Side-chain swaps in a minibinder against Phd_YefM

The target is Phd_YefM from Rhodobacterales, possibly a single domain of the protein.

Target sequence: MTPDFEEVSISILRDRLAEKVGFVREGGQIYVTHHGRRVAALVPIWHADLYADVEAWTLRDMQRRQHEALKAWETLRRNAGYED

Starting binder sequence: SLRKKLLALVQMIVLMAGTNKDEALKFVIENREKVKDKSIEELVKIVLEFYGLDKYSVADNLYKNGIISKEQAEELKKDPESLPEHATMVFSQ

Predicted structure:
């Protein structure tokens, strides 16, 4: 429920890097600040992986999945003897 | 894996509800703990309910997004009760 993030200045991050990385490993997020502005973030691996996967995602991959799903579905209905 | 399931959930939201990637990412990130133990089938139903989607609008959105052909969209509309099973197969990769 409580947001799992902190704002941490560059200098504080440098001085407490291991501690702050530990916080992120436990699921926290860090917004790195410089002159009061957010300039970077440390996020858990799952968050970074999701972002990367979404950036890499293409419609062609979903079209391929749709084609495979249609074939599988037609086979299942044929084998099961579906009336409708 | 959880990684593939979270991606699938983003894809469901974008493609079935017609939202953008940033909005779908925000939903998944904010709700990860609530959805991490859900099956793909359960997630399909959750997306349909949360976004108030009728099964005909999902077929149209998939067509508009270039995922299915016009003929396939009309086929899904003829048997709207099959849509959760179909979506489950598509997003279960």
């Amino acid at each position: 429920m409580t947001p799992d993030f902190e704002e941490v200045s560059i200098s504080i991050l440098r001085d407490r890097l291991a501690e702050k990385v530990g916080f992120v490993r436990e699921g926290g997020q860090i917004y790195v600040t410089h002159h009061g502005r957010r300039v970077a973030a440390l996020v858990p691996i799952w968050h970074a992986d999701l972002y990367a996967d979404v950036e890499a995602w293409t419609l062609r991959d979903m079209q391929r999945r749709q084609h495979e799903a249609l074939k599988a579905w037609e086979t299942l209905r044929r084998n099961a003897g579906y009336e409708d | 894996s959880l990684r593939k399931k979270l991606l699938a959930l983003v894809q469901m939201i974008v493609l079935m509800a017609g939202t953008n990637k940033d909005e779908a990412l925000k939903f998944v990130i904010e709700n990860r703990e609530k959805v991490k133990d859900k099956s793909i089938e359960e997630l399909v139903k959750i997306v349909l309910e949360f976004y108030g989607l009728d099964k005909y609008s999902v077929a149209d959105n998939l067509y508009k997004n270039g995922i299915i052909s016009k003929e396939q969209a009309e086929e899904l509309k003829k048997d709207p009760e099959s849509l959760p099973e179909h979506a489950t197969m598509v997003f279960s990769q």

All structures and binding outcomes described here are computed predictions, and none has been measured.

1. Should the swap R32->V be made in the starting binder, recognition of the target is predicted to continue essentially unaltered. Position 32, in the binder's second helix, lies against target W46 as either arginine or valine, which suggests that this contact does not need a positive charge. The starting design remains the incumbent.

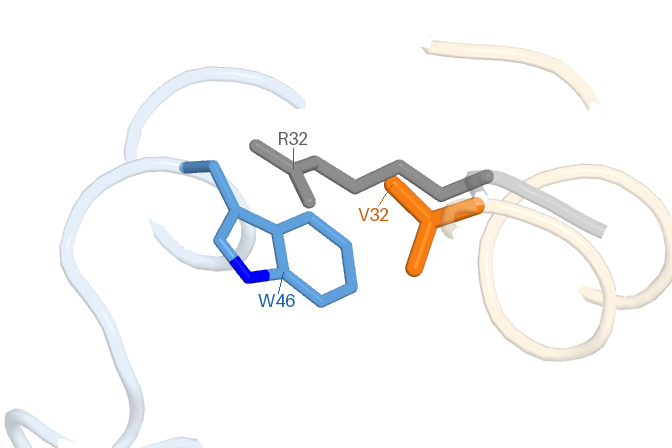
R32->V beside target W46, with the old side chain in gray, the new one in orange and target residues in blue. In every panel, a dashed line is a polar contact in that particular model; a bond that most other predictions lack is treated as absent in the text.

2. Note: K21->Y together with F91->L is expected to weaken the complex greatly. In the incumbent, binder K21 in helix 2 rests against target V54 and W57, while binder F91 in helix 6 meets target M62. The candidate cannot be placed reliably on the target, so its new contacts are unknown and neither swap can be singled out. Both are dropped.

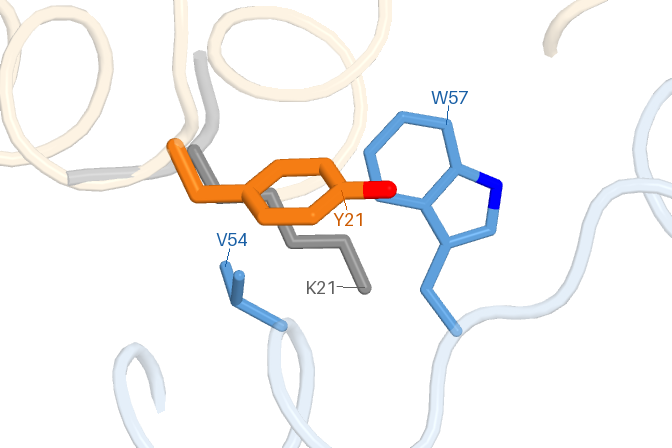
K21->Y with target V54 and W57, shown with the candidate laid onto the incumbent's pose.

3. Our model estimates that R32->Y boosts binding. Tyrosine keeps the contact with target W46, and its flat ring may suit the tryptophan better than arginine or valine does. Elsewhere, binder K21 gains a hydrogen bond to the backbone of target W57, while the binder loop at G66 and I68 loses contacts with target Q63 and Q66. This candidate becomes the incumbent.

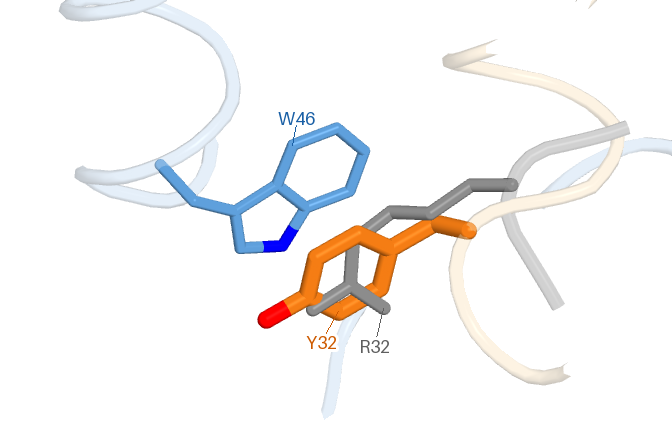
R32->Y beside target W46.

4. Provided Q72->N is present, the binder's predicted grip on the target stays about the same. Glutamine in binder helix 5 reaches target W73, whereas the shorter asparagine only grazes target L70 and E74. Binder M89 also loses contact with target L76. The glutamine's contact therefore seems to contribute little, and the incumbent stands.

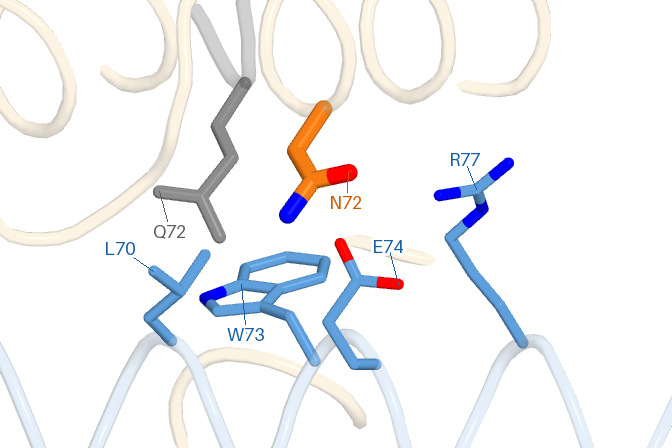
Q72->N with target L70, W73, E74 and R77.

5. Should E85->K be made, modelled recognition of the target remains much as it is. Both side chains, in binder helix 6, only brush target L76. The charge reversal probably matters little because the position lies at the edge of the interface, beside an uncharged residue. The swap is not kept.

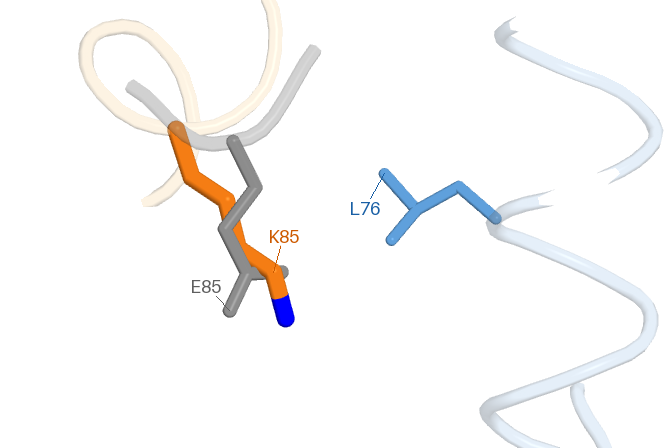
E85->K near target L76.

6. Note: L7->F together with H86->F is expected to strengthen the complex. In binder helix 1, leucine touches target D53 and V54, and phenylalanine extends that reach to W57 and D61. In binder helix 6, histidine touches target W73 and L76, and phenylalanine adds A69 and A72.

Both rings plausibly bury more nonpolar surface, although their separate contributions are unknown. Binder V10 also gains contact with target L50, while the hydrogen bond from binder K21 to the target W57 backbone disappears. The candidate becomes the incumbent, carrying F7, Y32 and F86.

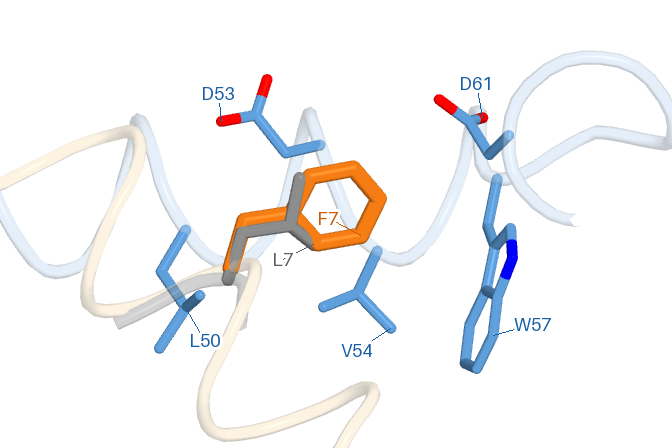
L7->F among target L50, D53, V54, W57 and D61.

7. Our model estimates that E33->V combined with F91->N sharply diminishes binding. Binder E33 in helix 2 has no stable partner, and valine there reaches target M1. Binder F91 now lies against target R65 in the incumbent, a contact that asparagine does not sustain.

The binder shifts on the target, losing the hydrogen bonds from its Q11 to target R65 and from its G66 backbone to target Q66. Binder K21 gains hydrogen bonds to the target backbone, but binder D22 comes close to the like-charged target E55. Removal of the ring at 91 is a plausible cause, though it is not tested alone. Neither swap is kept.

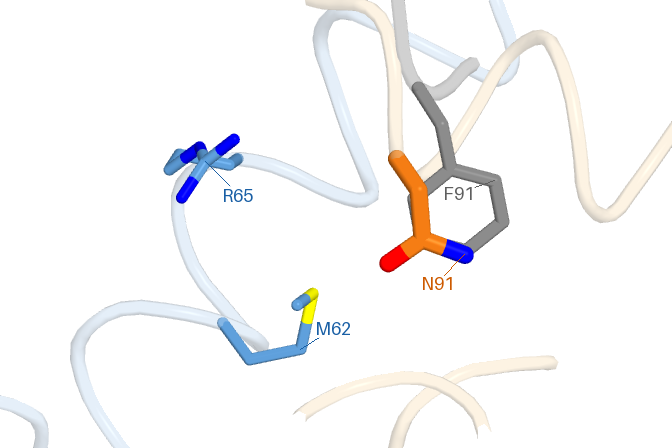
F91->N with target M62 and R65.

8. Provided R3->A is present, the binder's hold on the target is predicted to loosen. Arginine, near the start of binder helix 1, forms salt bridges with target D49 and D53. Alanine is short and uncharged, and makes only glancing contact with them. As the swap is made alone, it supports the inference that this acidic patch favors a long, positive side chain. The incumbent keeps R3.

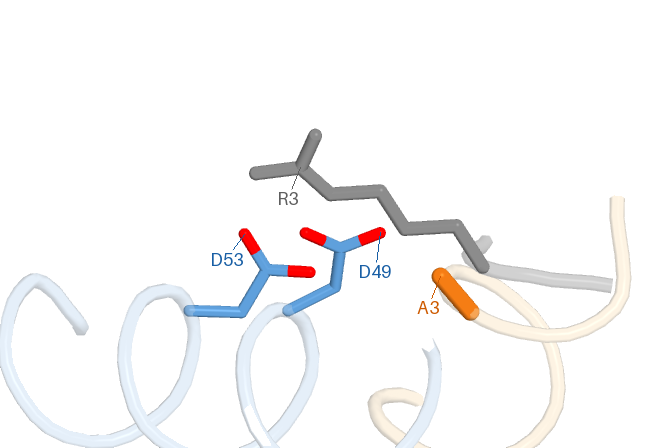
R3->A opposite target D49 and D53.

9. Should V14->F and K21->W be made together, predicted recognition of the target deteriorates severely. Position 14 in binder helix 1 touches target W57 before and after the swap. At binder position 21, lysine spans target V54 and W57, but tryptophan retains only W57. Two bulky rings may crowd the same target tryptophan, though either swap alone could be responsible. The incumbent is unchanged.

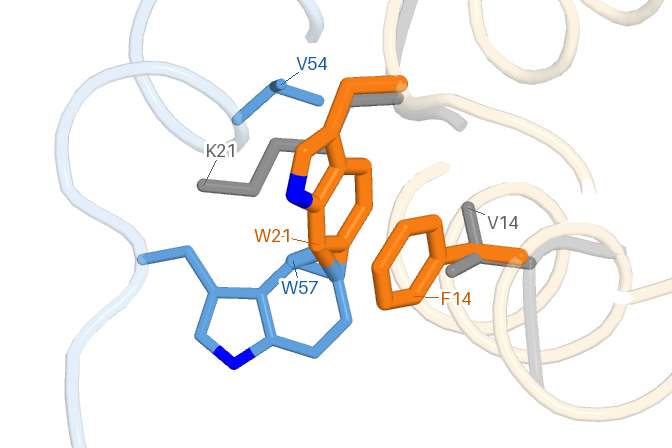
V14->F and K21->W with target V54 and W57.

10. Note: the pair R3->V and Y32->W is expected to weaken the complex. Valine at binder position 3 touches target W46 and D49 but cannot form the arginine's salt bridges. Tryptophan at binder position 32 still meets target W46, while binder I29 loses that residue and binder V10 and V28 lose target L50. The missing salt bridges could suffice to explain the result, as in candidate 8, so the effect of the larger ring remains uncertain. Both swaps are discarded.

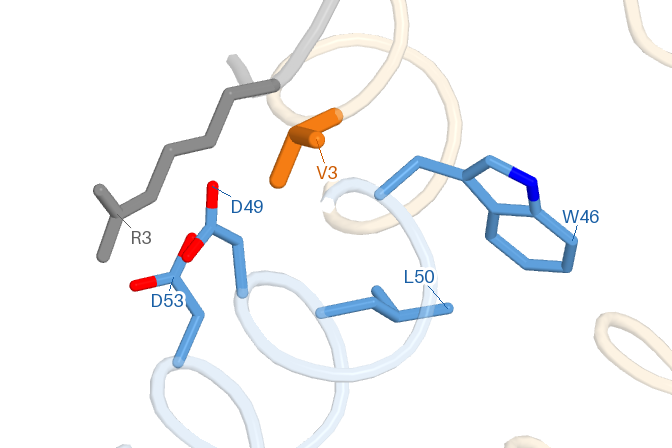
R3->V with target W46, D49, L50 and D53.

11. Our model estimates that R3->Q with V10->M greatly diminishes binding. Glutamine at binder position 3 hydrogen-bonds to target D53, but both salt bridges are gone. In the same helix, valine at 10 touches target L50 and V54, whereas methionine touches V54 and W57. Binder L6 also loses target L50, and binder F7 loses target V54. The longer methionine may disturb the fit of helix 1 and compound the loss of charge. The incumbent stays.

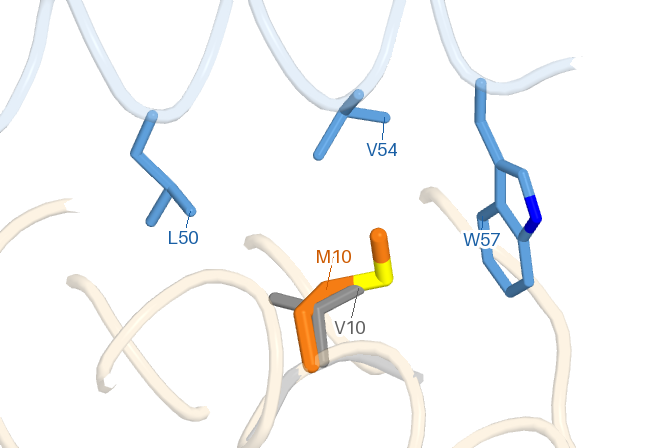
V10->M with target L50, V54 and W57.

12. Provided K21->W and Y32->A are both present, the computed hold on the target loosens drastically. Tryptophan at binder position 21 this time keeps target V54 and loses W57. Alanine at binder position 32 still touches target W46, but offers far less surface than tyrosine. Candidates 2, 9 and 12 all put a ring at 21 and all fare very poorly, which suggests that slender, flexible lysine fits better, although each carries a second swap. This pair is dropped too.

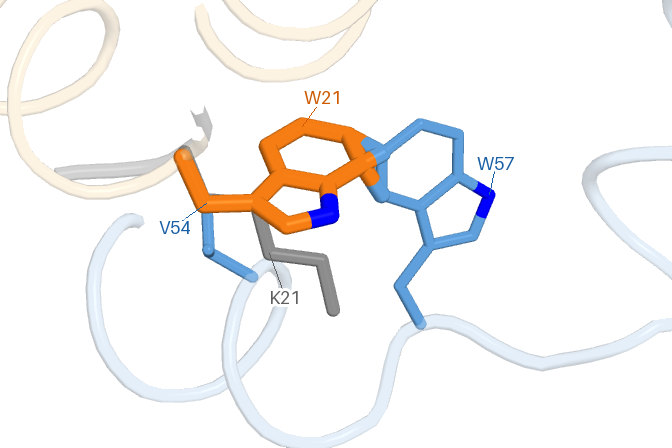
K21->W with target V54 and W57.

13. Should N31->R and F86->M be made, recognition of the target is predicted to deteriorate. Position 31 in binder helix 2 makes no lasting target contact with either side chain. Methionine at binder position 86 keeps target L76 but gives up A69, A72 and W73. A flexible chain probably covers this nonpolar patch less well than a ring, though an indirect effect of the arginine cannot be excluded. The incumbent is retained.

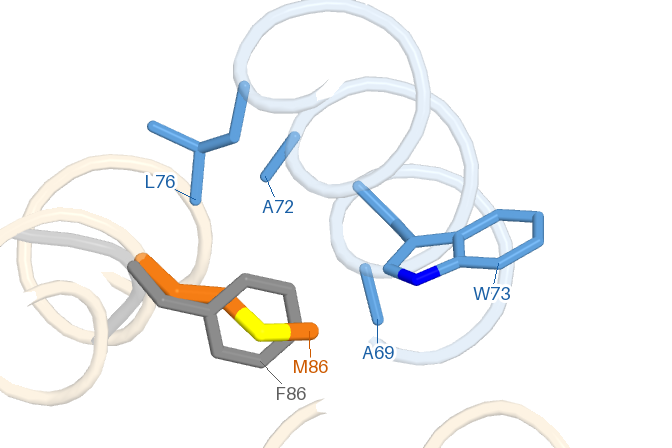
F86->M with target A69, A72, W73 and L76.

14. Note: I67->M together with L76->F is expected to weaken the complex. Isoleucine in the binder loop touches target M62 and R65, and methionine keeps only R65. Binder L76, in helix 5, has no regular partner, while phenylalanine there reaches target W73. That added contact may not make up for losing the branched side chain against target M62, but the two effects are not separated. Neither swap is carried forward.

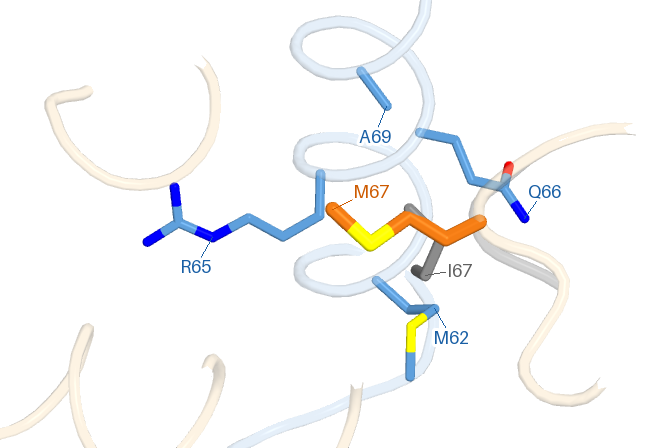
I67->M with target M62, R65, Q66 and A69.

15. Our model estimates that F7->R diminishes binding by a wide margin. Phenylalanine at binder position 7 covers target D53, V54, W57 and D61, whereas arginine retains only D53. Binder L6 also loses target L50. Despite the nearby aspartates, this site appears to need a hydrophobic group against target V54 and W57, which both leucine and phenylalanine can offer to differing extents. The incumbent keeps F7.

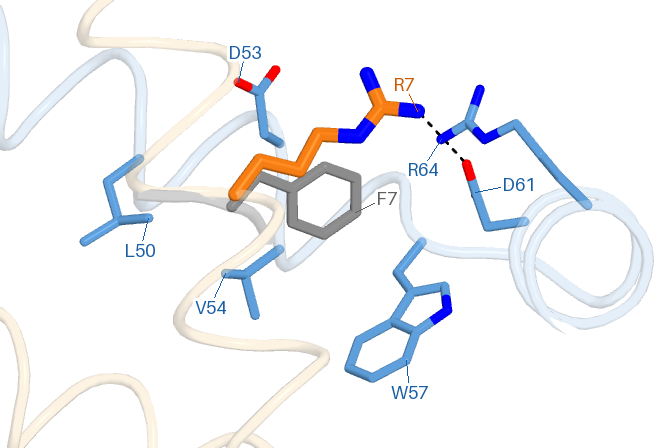
F7->R among target L50, D53, V54, W57, D61 and R64.

16. Provided I29->K and Q72->E are present, the binder's hold is expected to loosen. Isoleucine in binder helix 2 touches target W46 and H47, and lysine keeps only H47. Glutamate at binder position 72 meets target W73, as glutamine does. Because position 72 tolerates a change in candidate 4, the lost hydrophobic contact at 29 is the likelier cause, although the new negative charge could contribute. The incumbent stands.

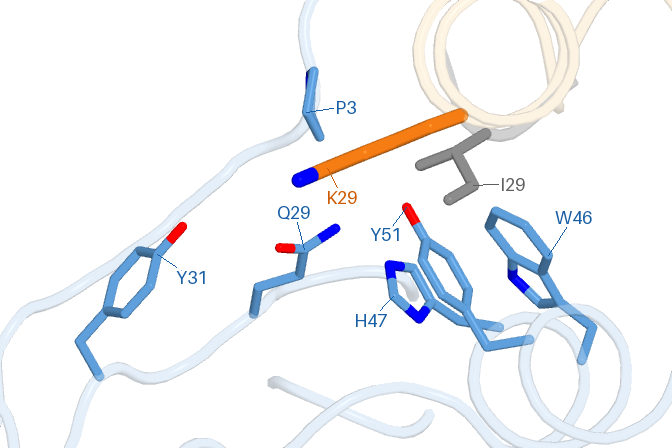
I29->K with nearby target residues, including W46, H47 and Y51.

17. Should Q72->K and M89->V be made, predicted recognition of the target deteriorates sharply. Lysine at binder position 72 trades target W73 for L70. Methionine in binder helix 6 lies along target A72, T75 and L76, while the shorter valine meets only W73. Binder Q11 and G66 also lose their hydrogen bonds to target R65 and Q66. Valine's short reach and weaker preference for helices may unsettle this end of the interface, but the lysine's share is unknown. Both swaps are dropped.

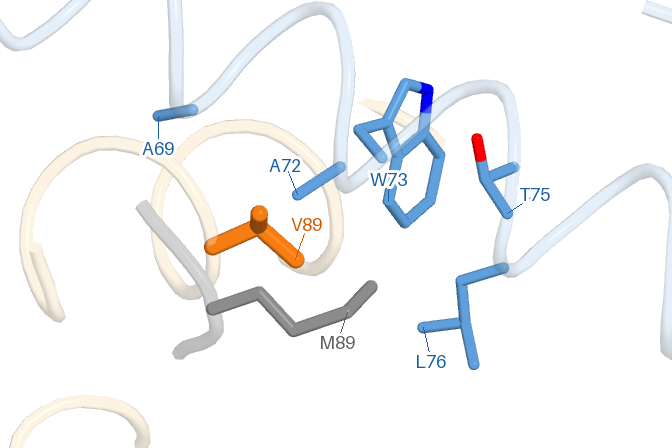
M89->V with target A69, A72, W73, T75 and L76.

The best design overall is candidate 6. It differs from the starting binder by L7->F, R32->Y and H86->F, and is predicted to bind far better, with a confidently modelled interface.

Final binder sequence: SLRKKLFALVQMIVLMAGTNKDEALKFVIENYEKVKDKSIEELVKIVLEFYGLDKYSVADNLYKNGIISKEQAEELKKDPESLPEFATMVFSQ

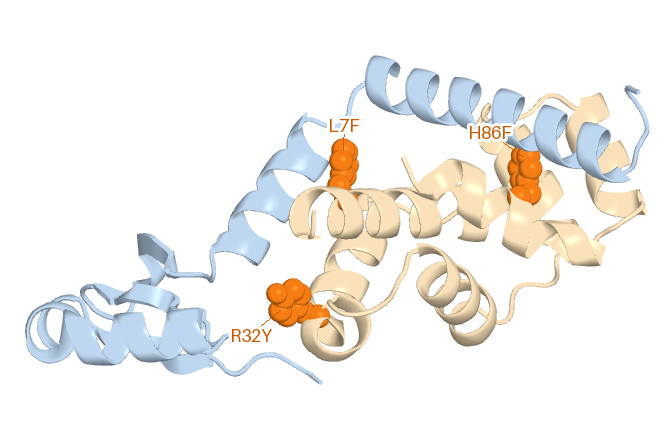
The final complex, with the target in pale blue, the binder in pale orange and the side chains that differ from the start as orange spheres.

The predictions favor a binder that covers the target's exposed helical surfaces with nonpolar side chains, including aromatic rings near its tryptophans. Tyrosine at binder position 32 suits target W46, with I29 alongside. Phenylalanine at binder position 7 spans target V54 and W57, and phenylalanine at 86 covers target A69, A72, W73 and L76. The clearest need for charge is at binder position 3, where arginine pairs with target D49 and D53.

On the less certain evidence of paired swaps, the predictions also favor keeping the binder's valines at 10 and 14, lysine at 21, isoleucine at 67 against target M62, methionine at 89 along target A72, T75 and L76, and phenylalanine at 91 against target R65. Binder position 85 tolerates lysine and position 72 tolerates asparagine, with no predicted gain. The changes to avoid in the binder are removing the positive charge at 3, putting arginine at 7 and, more tentatively, placing lysine at 29, adding bulky rings at 14 or 21, or shrinking the side chains at 86, 89 and 91.